# Shaping a nanobody against FliW

The target is FliW, a flagellar assembly factor from Paenibacillaceae.

Target sequence: MMQIHSETYGVLEVKEEQIYSFEPGILGIPEIKQYALLPMQDTPFYVLHSLEDEVSFILLPSHQVVENYSFRIPEEIVDSLELSSPDDVGVMLIVNVQSSELFVNLMAPVLLAPNSHKGCQYIIKDQEFPIRHPLLIQKGGV

Starting nanobody (VHH, 114 residues): DVQLQESGGGLVQAGGSLRLSCAASGSVNSFLLMGWWRQAPGKEREFVARIYLNGQTDLADSVKGRFTISIDSAENTLALQMNRLKPEDTAVYYCFAFDKRQYWGQGTQVTVSS

The site consists mostly of loops. The nanobody's CDR1 rests on target T43 and F45, CDR2 reaches P44, F45, S100, L102 and L135 to I137, and CDR3 meets T8, Y9 and the stretch from M40 to F45. Numbering runs sequentially along each chain and follows no antibody scheme.

Every structure and change in binding described here is predicted, not measured. Each trial mutates the current lead, initially the starting nanobody.

## CDR3 and the loop around target D42

Problem 1. What does F96N/F98I/Q102S do to the predicted strength of the complex?

Solution. It weakens it greatly. Binder F96 and F98 together cover target M40, D42, T43 and F45, while binder Q102 hydrogen-bonds to the backbone of target Q41. The variant has no reliable pose. Losing two aromatic rings may be responsible, but the mutations are not tested separately.

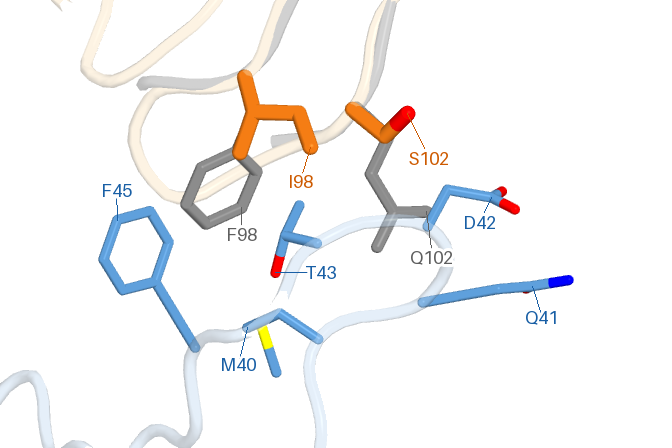
F98I and Q102S overlaid on the lead's pose near target M40, Q41 and F45, with old side chains gray, new ones orange and target residues blue. Only one of the repeated predictions is pictured each time, with dashes for its possible hydrogen bonds; the description keeps to bonds found in a majority of the models.

## CDR1 and CDR2 around target F45 and L102

Problem 2. Say whether N54P raises predicted binding.

Solution. It doesn't; it lowers it sharply. Binder N54 touches target L102 and hydrogen-bonds to the L135 backbone. Proline lacks hydrogen-bond donors and constrains the loop, which may explain why no dependable pose emerges.

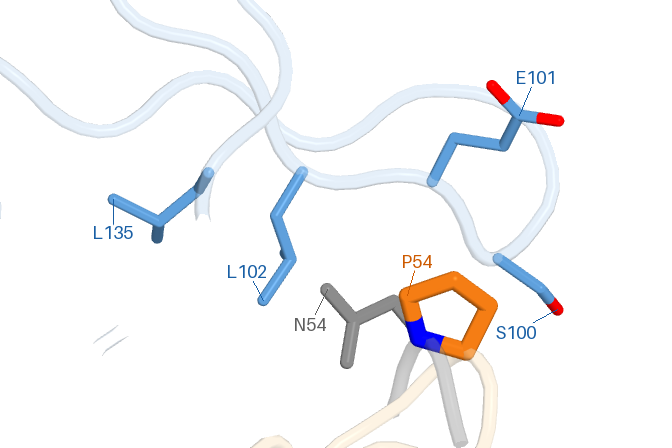
N54P overlaid on the lead's pose, beside target L102 and L135.

Problem 3. What's the verdict on N54W?

Solution. Unfavourable, with much weaker predicted binding. The variant's placement is uncertain, but a bulky indole probably fits poorly where the small amide meets target L102 and L135.

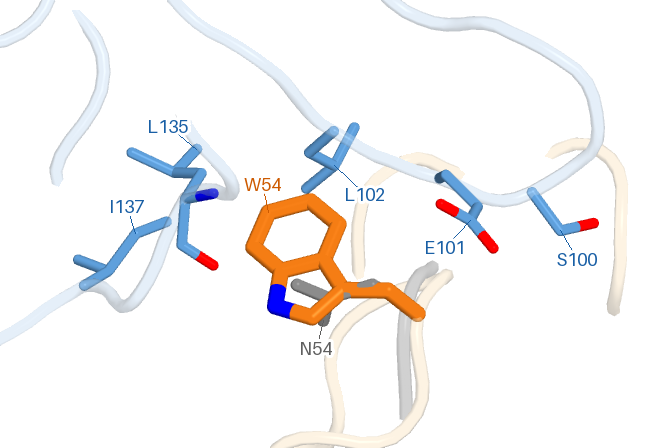
N54W overlaid on the lead's pose, near target L102, L135 and I137.

Problem 4. Is N54S an upgrade?

Solution. No, a predicted downgrade, though milder than the previous two. Serine is small and polar, yet it too leaves the pose unsettled. Asparagine's particular reach and shape seem to matter.

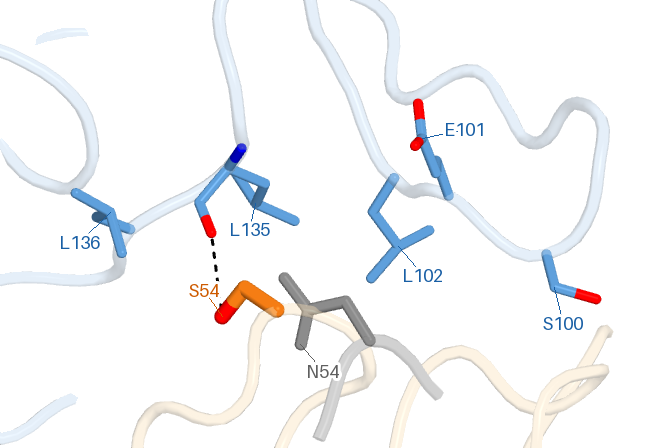
N54S with target S100, L102 and L135.

Problem 5. What does L32I do to the strength of the modelled complex?

Solution. It weakens it. Binder L32 lies against target F45. Isoleucine is similarly hydrophobic but branches nearer the backbone, which might spoil that fit, although there is no trustworthy pose to check.

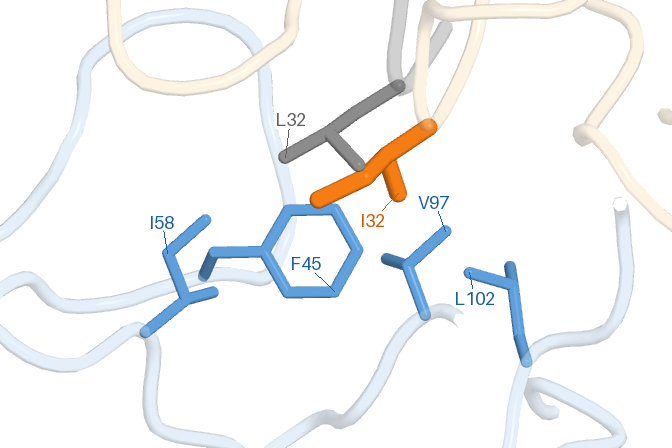
L32I with target F45, I58, V97 and L102.

Problem 6. Say whether Y52L raises binding.

Solution. It doesn't; predicted binding falls steeply. Binder Y52 spans target P44, F45 and I137. The variant cannot be placed reliably, perhaps because leucine lacks the broad ring that bridges these two loops.

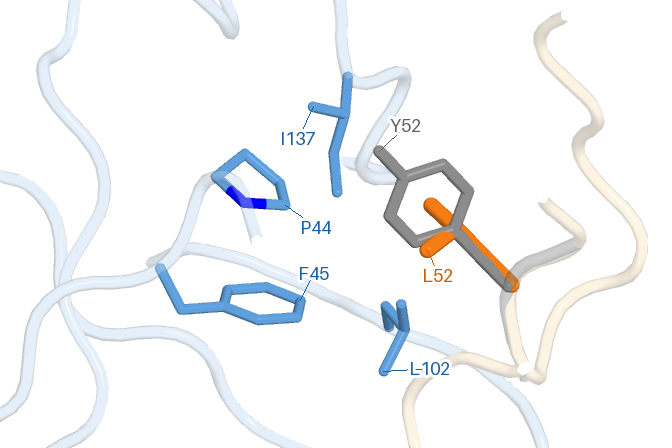
Y52L overlaid on the lead's pose, beside target P44, F45 and I137.

Problem 7. What's the verdict on R50K/Y52T/Q56D?

Solution. Unfavourable, with far weaker computed binding. Binder R50 only grazes target D42 to P44, whereas binder Q56 contacts target L136 and hydrogen-bonds to the I137 backbone. The Y52 ring is lost again, a plausible cause, but three mutations and an unresolved pose leave the blame open.

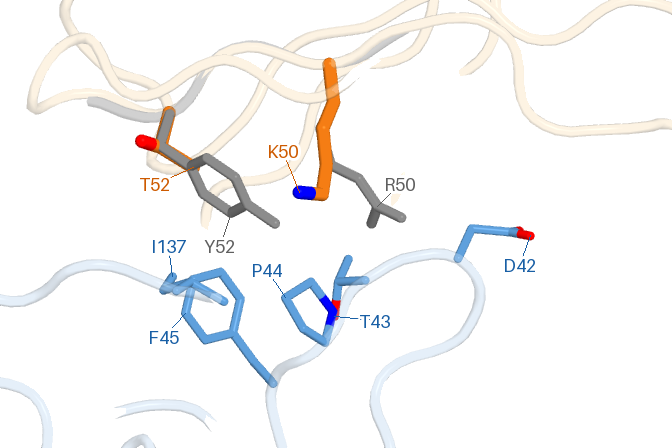
R50K and Y52T overlaid on the lead's pose, near target D42, P44, F45 and I137.

Problem 8. Is L32Y an upgrade?

Solution. No, a large predicted downgrade, with no clear pose. Tyrosine may be too big for the space beside target F45. Together with L32I, this suggests a preference for leucine's shape.

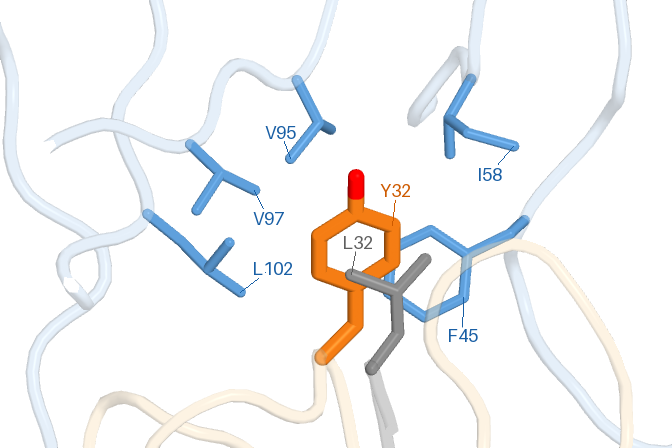
L32Y with target F45, I58, V97 and L102.

Problem 9. What does L53H do to the predicted strength of the complex?

Solution. It weakens it severely. Binder L53 leans on target S100, and a rigid, polar ring may be hard to accommodate there, though its contacts cannot be assigned. The starting nanobody remains the current lead.

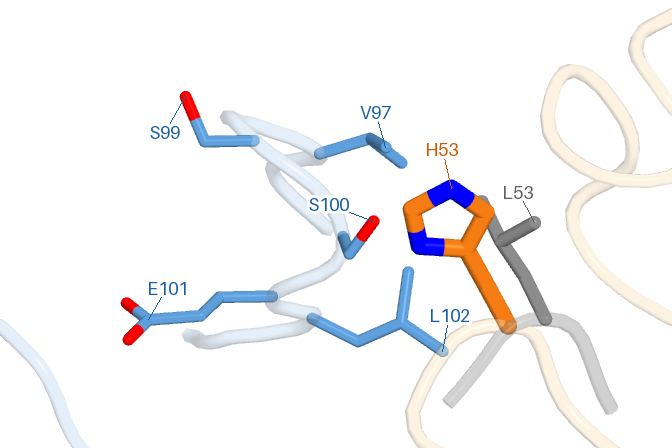
L53H with target V97, S100 and L102.

## The flanks: target Y9, Q41 and the C-terminal tail

Problem 10. Say whether K100R raises predicted binding.

Solution. It does, and K100R enters the current lead. Both side chains lie against target T8 and Y9, so the contacts alone don't explain the gain. Arginine keeps the positive charge, and its flat guanidinium group may suit the tyrosine ring better.

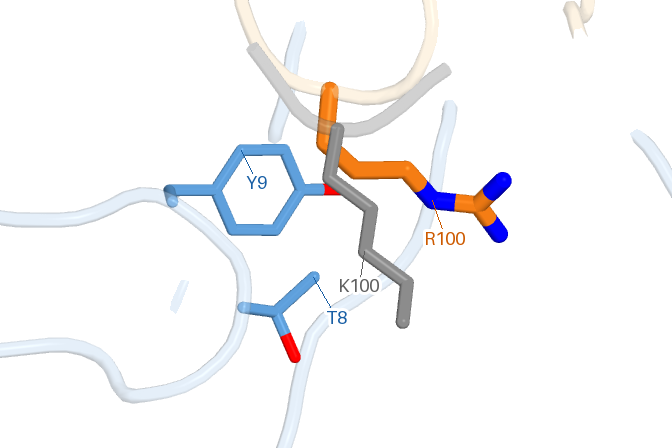
K100R with target T8 and Y9.

Problem 11. What's the verdict on D58K?

Solution. Unfavourable, with much weaker binding expected. Binder D58 just brushes target K139 and G140, and the variant finds no convincing pose. A new positive charge near target K139, with R50 also present on the binder, may be poorly tolerated.

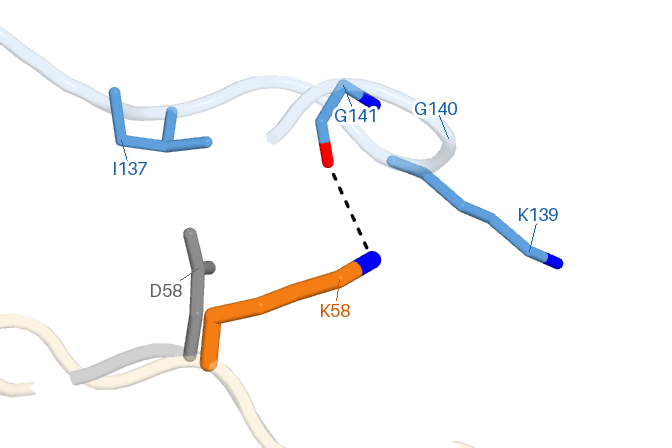
D58K with target K139, G140 and G141.

Problem 12. Is R50H/D58K/Q102R an upgrade?

Solution. Yes, a predicted upgrade, and all three mutations join the current lead. Where binder R50 and D58 only skim the target, H50 hydrogen-bonds to the backbone of target V142, and K58 to those of target G140 and G141. Both also pack against V142, which gains a contact from binder F47 and a backbone hydrogen bond from binder Y52. Binder R102 still hydrogen-bonds to target Q41 and adds a salt bridge to target D42.

Since D58K alone fares badly, the gain needs at least one of its companions. Replacing R50 may relieve repulsion with K58 and let the target's tail settle, but the salt bridge could also contribute.

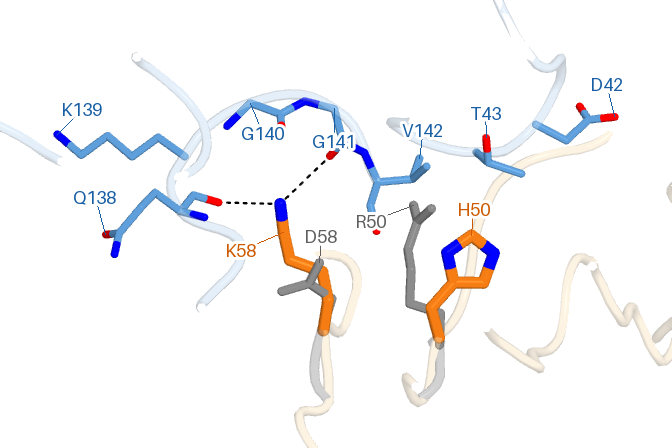
D58K and R50H with target D42, T43 and Q138 to V142.

## CDR3 against target M40 and Y9

Problem 13. What does F98M do to the strength of the modelled complex?

Solution. It weakens it markedly. Binder F98 sits on target M40, T43 and F45. Flexible methionine yields no firm pose, suggesting that this patch favours a flat ring over hydrophobicity alone.

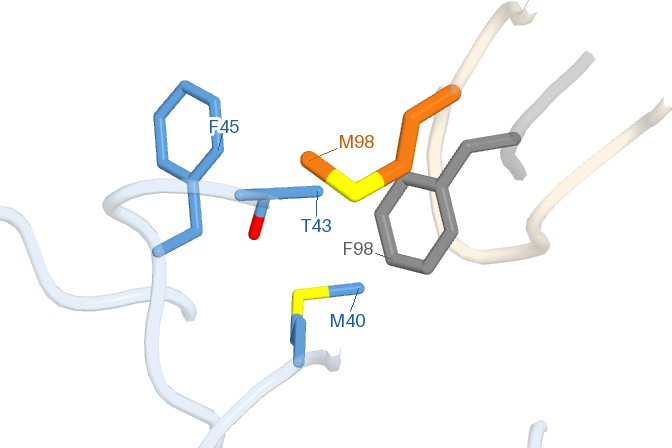
F98M with target M40, T43 and F45.

Problem 14. Say whether R101T raises predicted binding.

Solution. It doesn't; it lowers it greatly. Binder R101 rests against target Y9, whereas threonine makes no lasting contact and the nanobody shifts position. The shorter side chain probably cannot reach the ring.

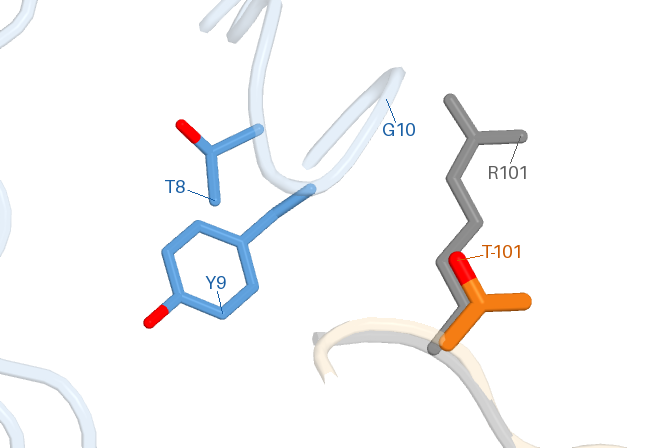
R101T with target T8, Y9 and G10.

## The surfaces around target T43 and S100

Problem 15. What's the verdict on L33V/L53S/F96L?

Solution. Unfavourable, with far weaker predicted binding. Binder L33 contacts target T43 and F45, binder L53 meets target S100 and L102, and binder F96 covers target D42 and T43. Shrinking all three leaves the pose in doubt. Lost packing is a likely cause, but no single mutation can be blamed.

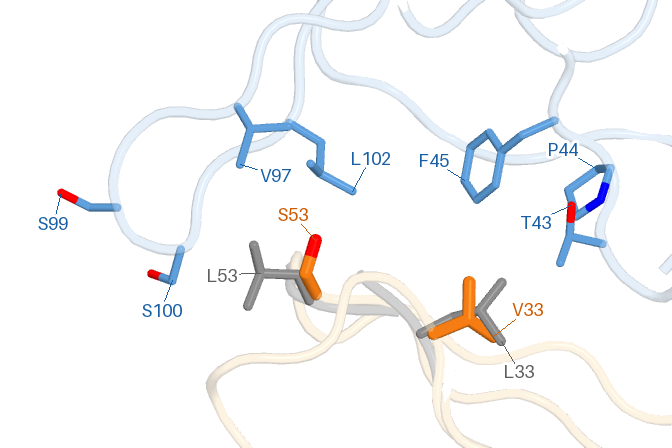
L53S and L33V overlaid on the lead's pose, near target T43, F45, S100 and L102.

Problem 16. Is L53G an upgrade?

Solution. Yes, a predicted upgrade, and it is kept. Glycine hardly reaches target S100 and L102, but neighbouring contacts rearrange. Binder Y52 trades target I137 for L136, and binder Q56 exchanges its packing on L136 for hydrogen bonds to the target's L135 and L136 backbones. Glycine's small size and flexibility may let CDR2 reseat.

Binder N54 loses its hydrogen bond to target L135, so that bond alone may not explain the earlier preference for asparagine.

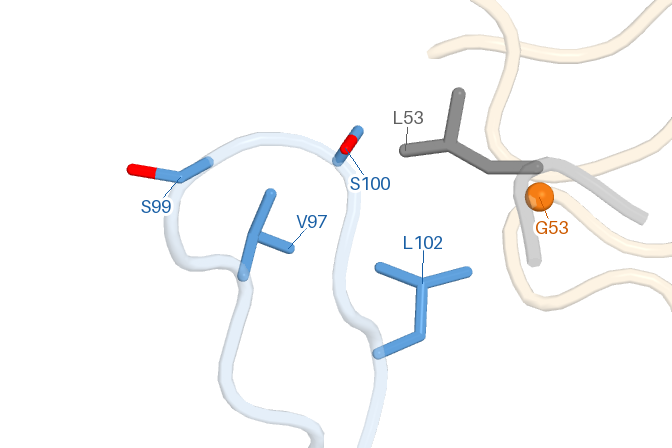
L53G with target V97, S99, S100 and L102.

## The whole interface

The best design overall carries R50H/L53G/D58K/K100R/Q102R. It is predicted to bind far better than the start, and its interface is modelled with confidence.

Final sequence: DVQLQESGGGLVQAGGSLRLSCAASGSVNSFLLMGWWRQAPGKEREFVAHIYGNGQTKLADSVKGRFTISIDSAENTLALQMNRLKPEDTAVYYCFAFDRRRYWGQGTQVTVSS

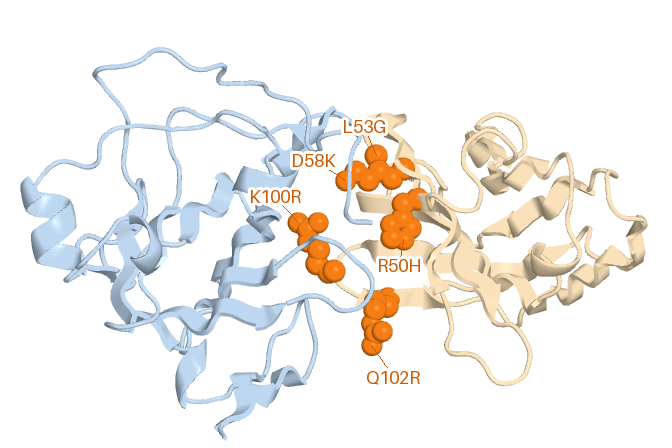
The final complex, with FliW pale blue, the nanobody pale orange and side chains that differ from the start as orange spheres.

The predictions favour a hydrophobic centre over target M40 to F45, with aromatic rings at binder positions 52 and 98 and leucine at 32. Binder L33 and F96 also pack there, though they are changed only in combinations. In CDR3, arginines are favoured at 100 and 101, near target Y9. In CDR2, the preferences are glycine at 53 and asparagine at 54, while binder Q56 supplies hydrogen bonds to the target's backbone. Binder H50, K58 and R102 are favoured as a set, the first two holding the target's tail and the last pairing with target D42.

The predictions argue against removing the central rings, reshaping or enlarging binder L32, replacing N54, placing histidine at 53, shortening R101 to threonine, or introducing K58 by itself.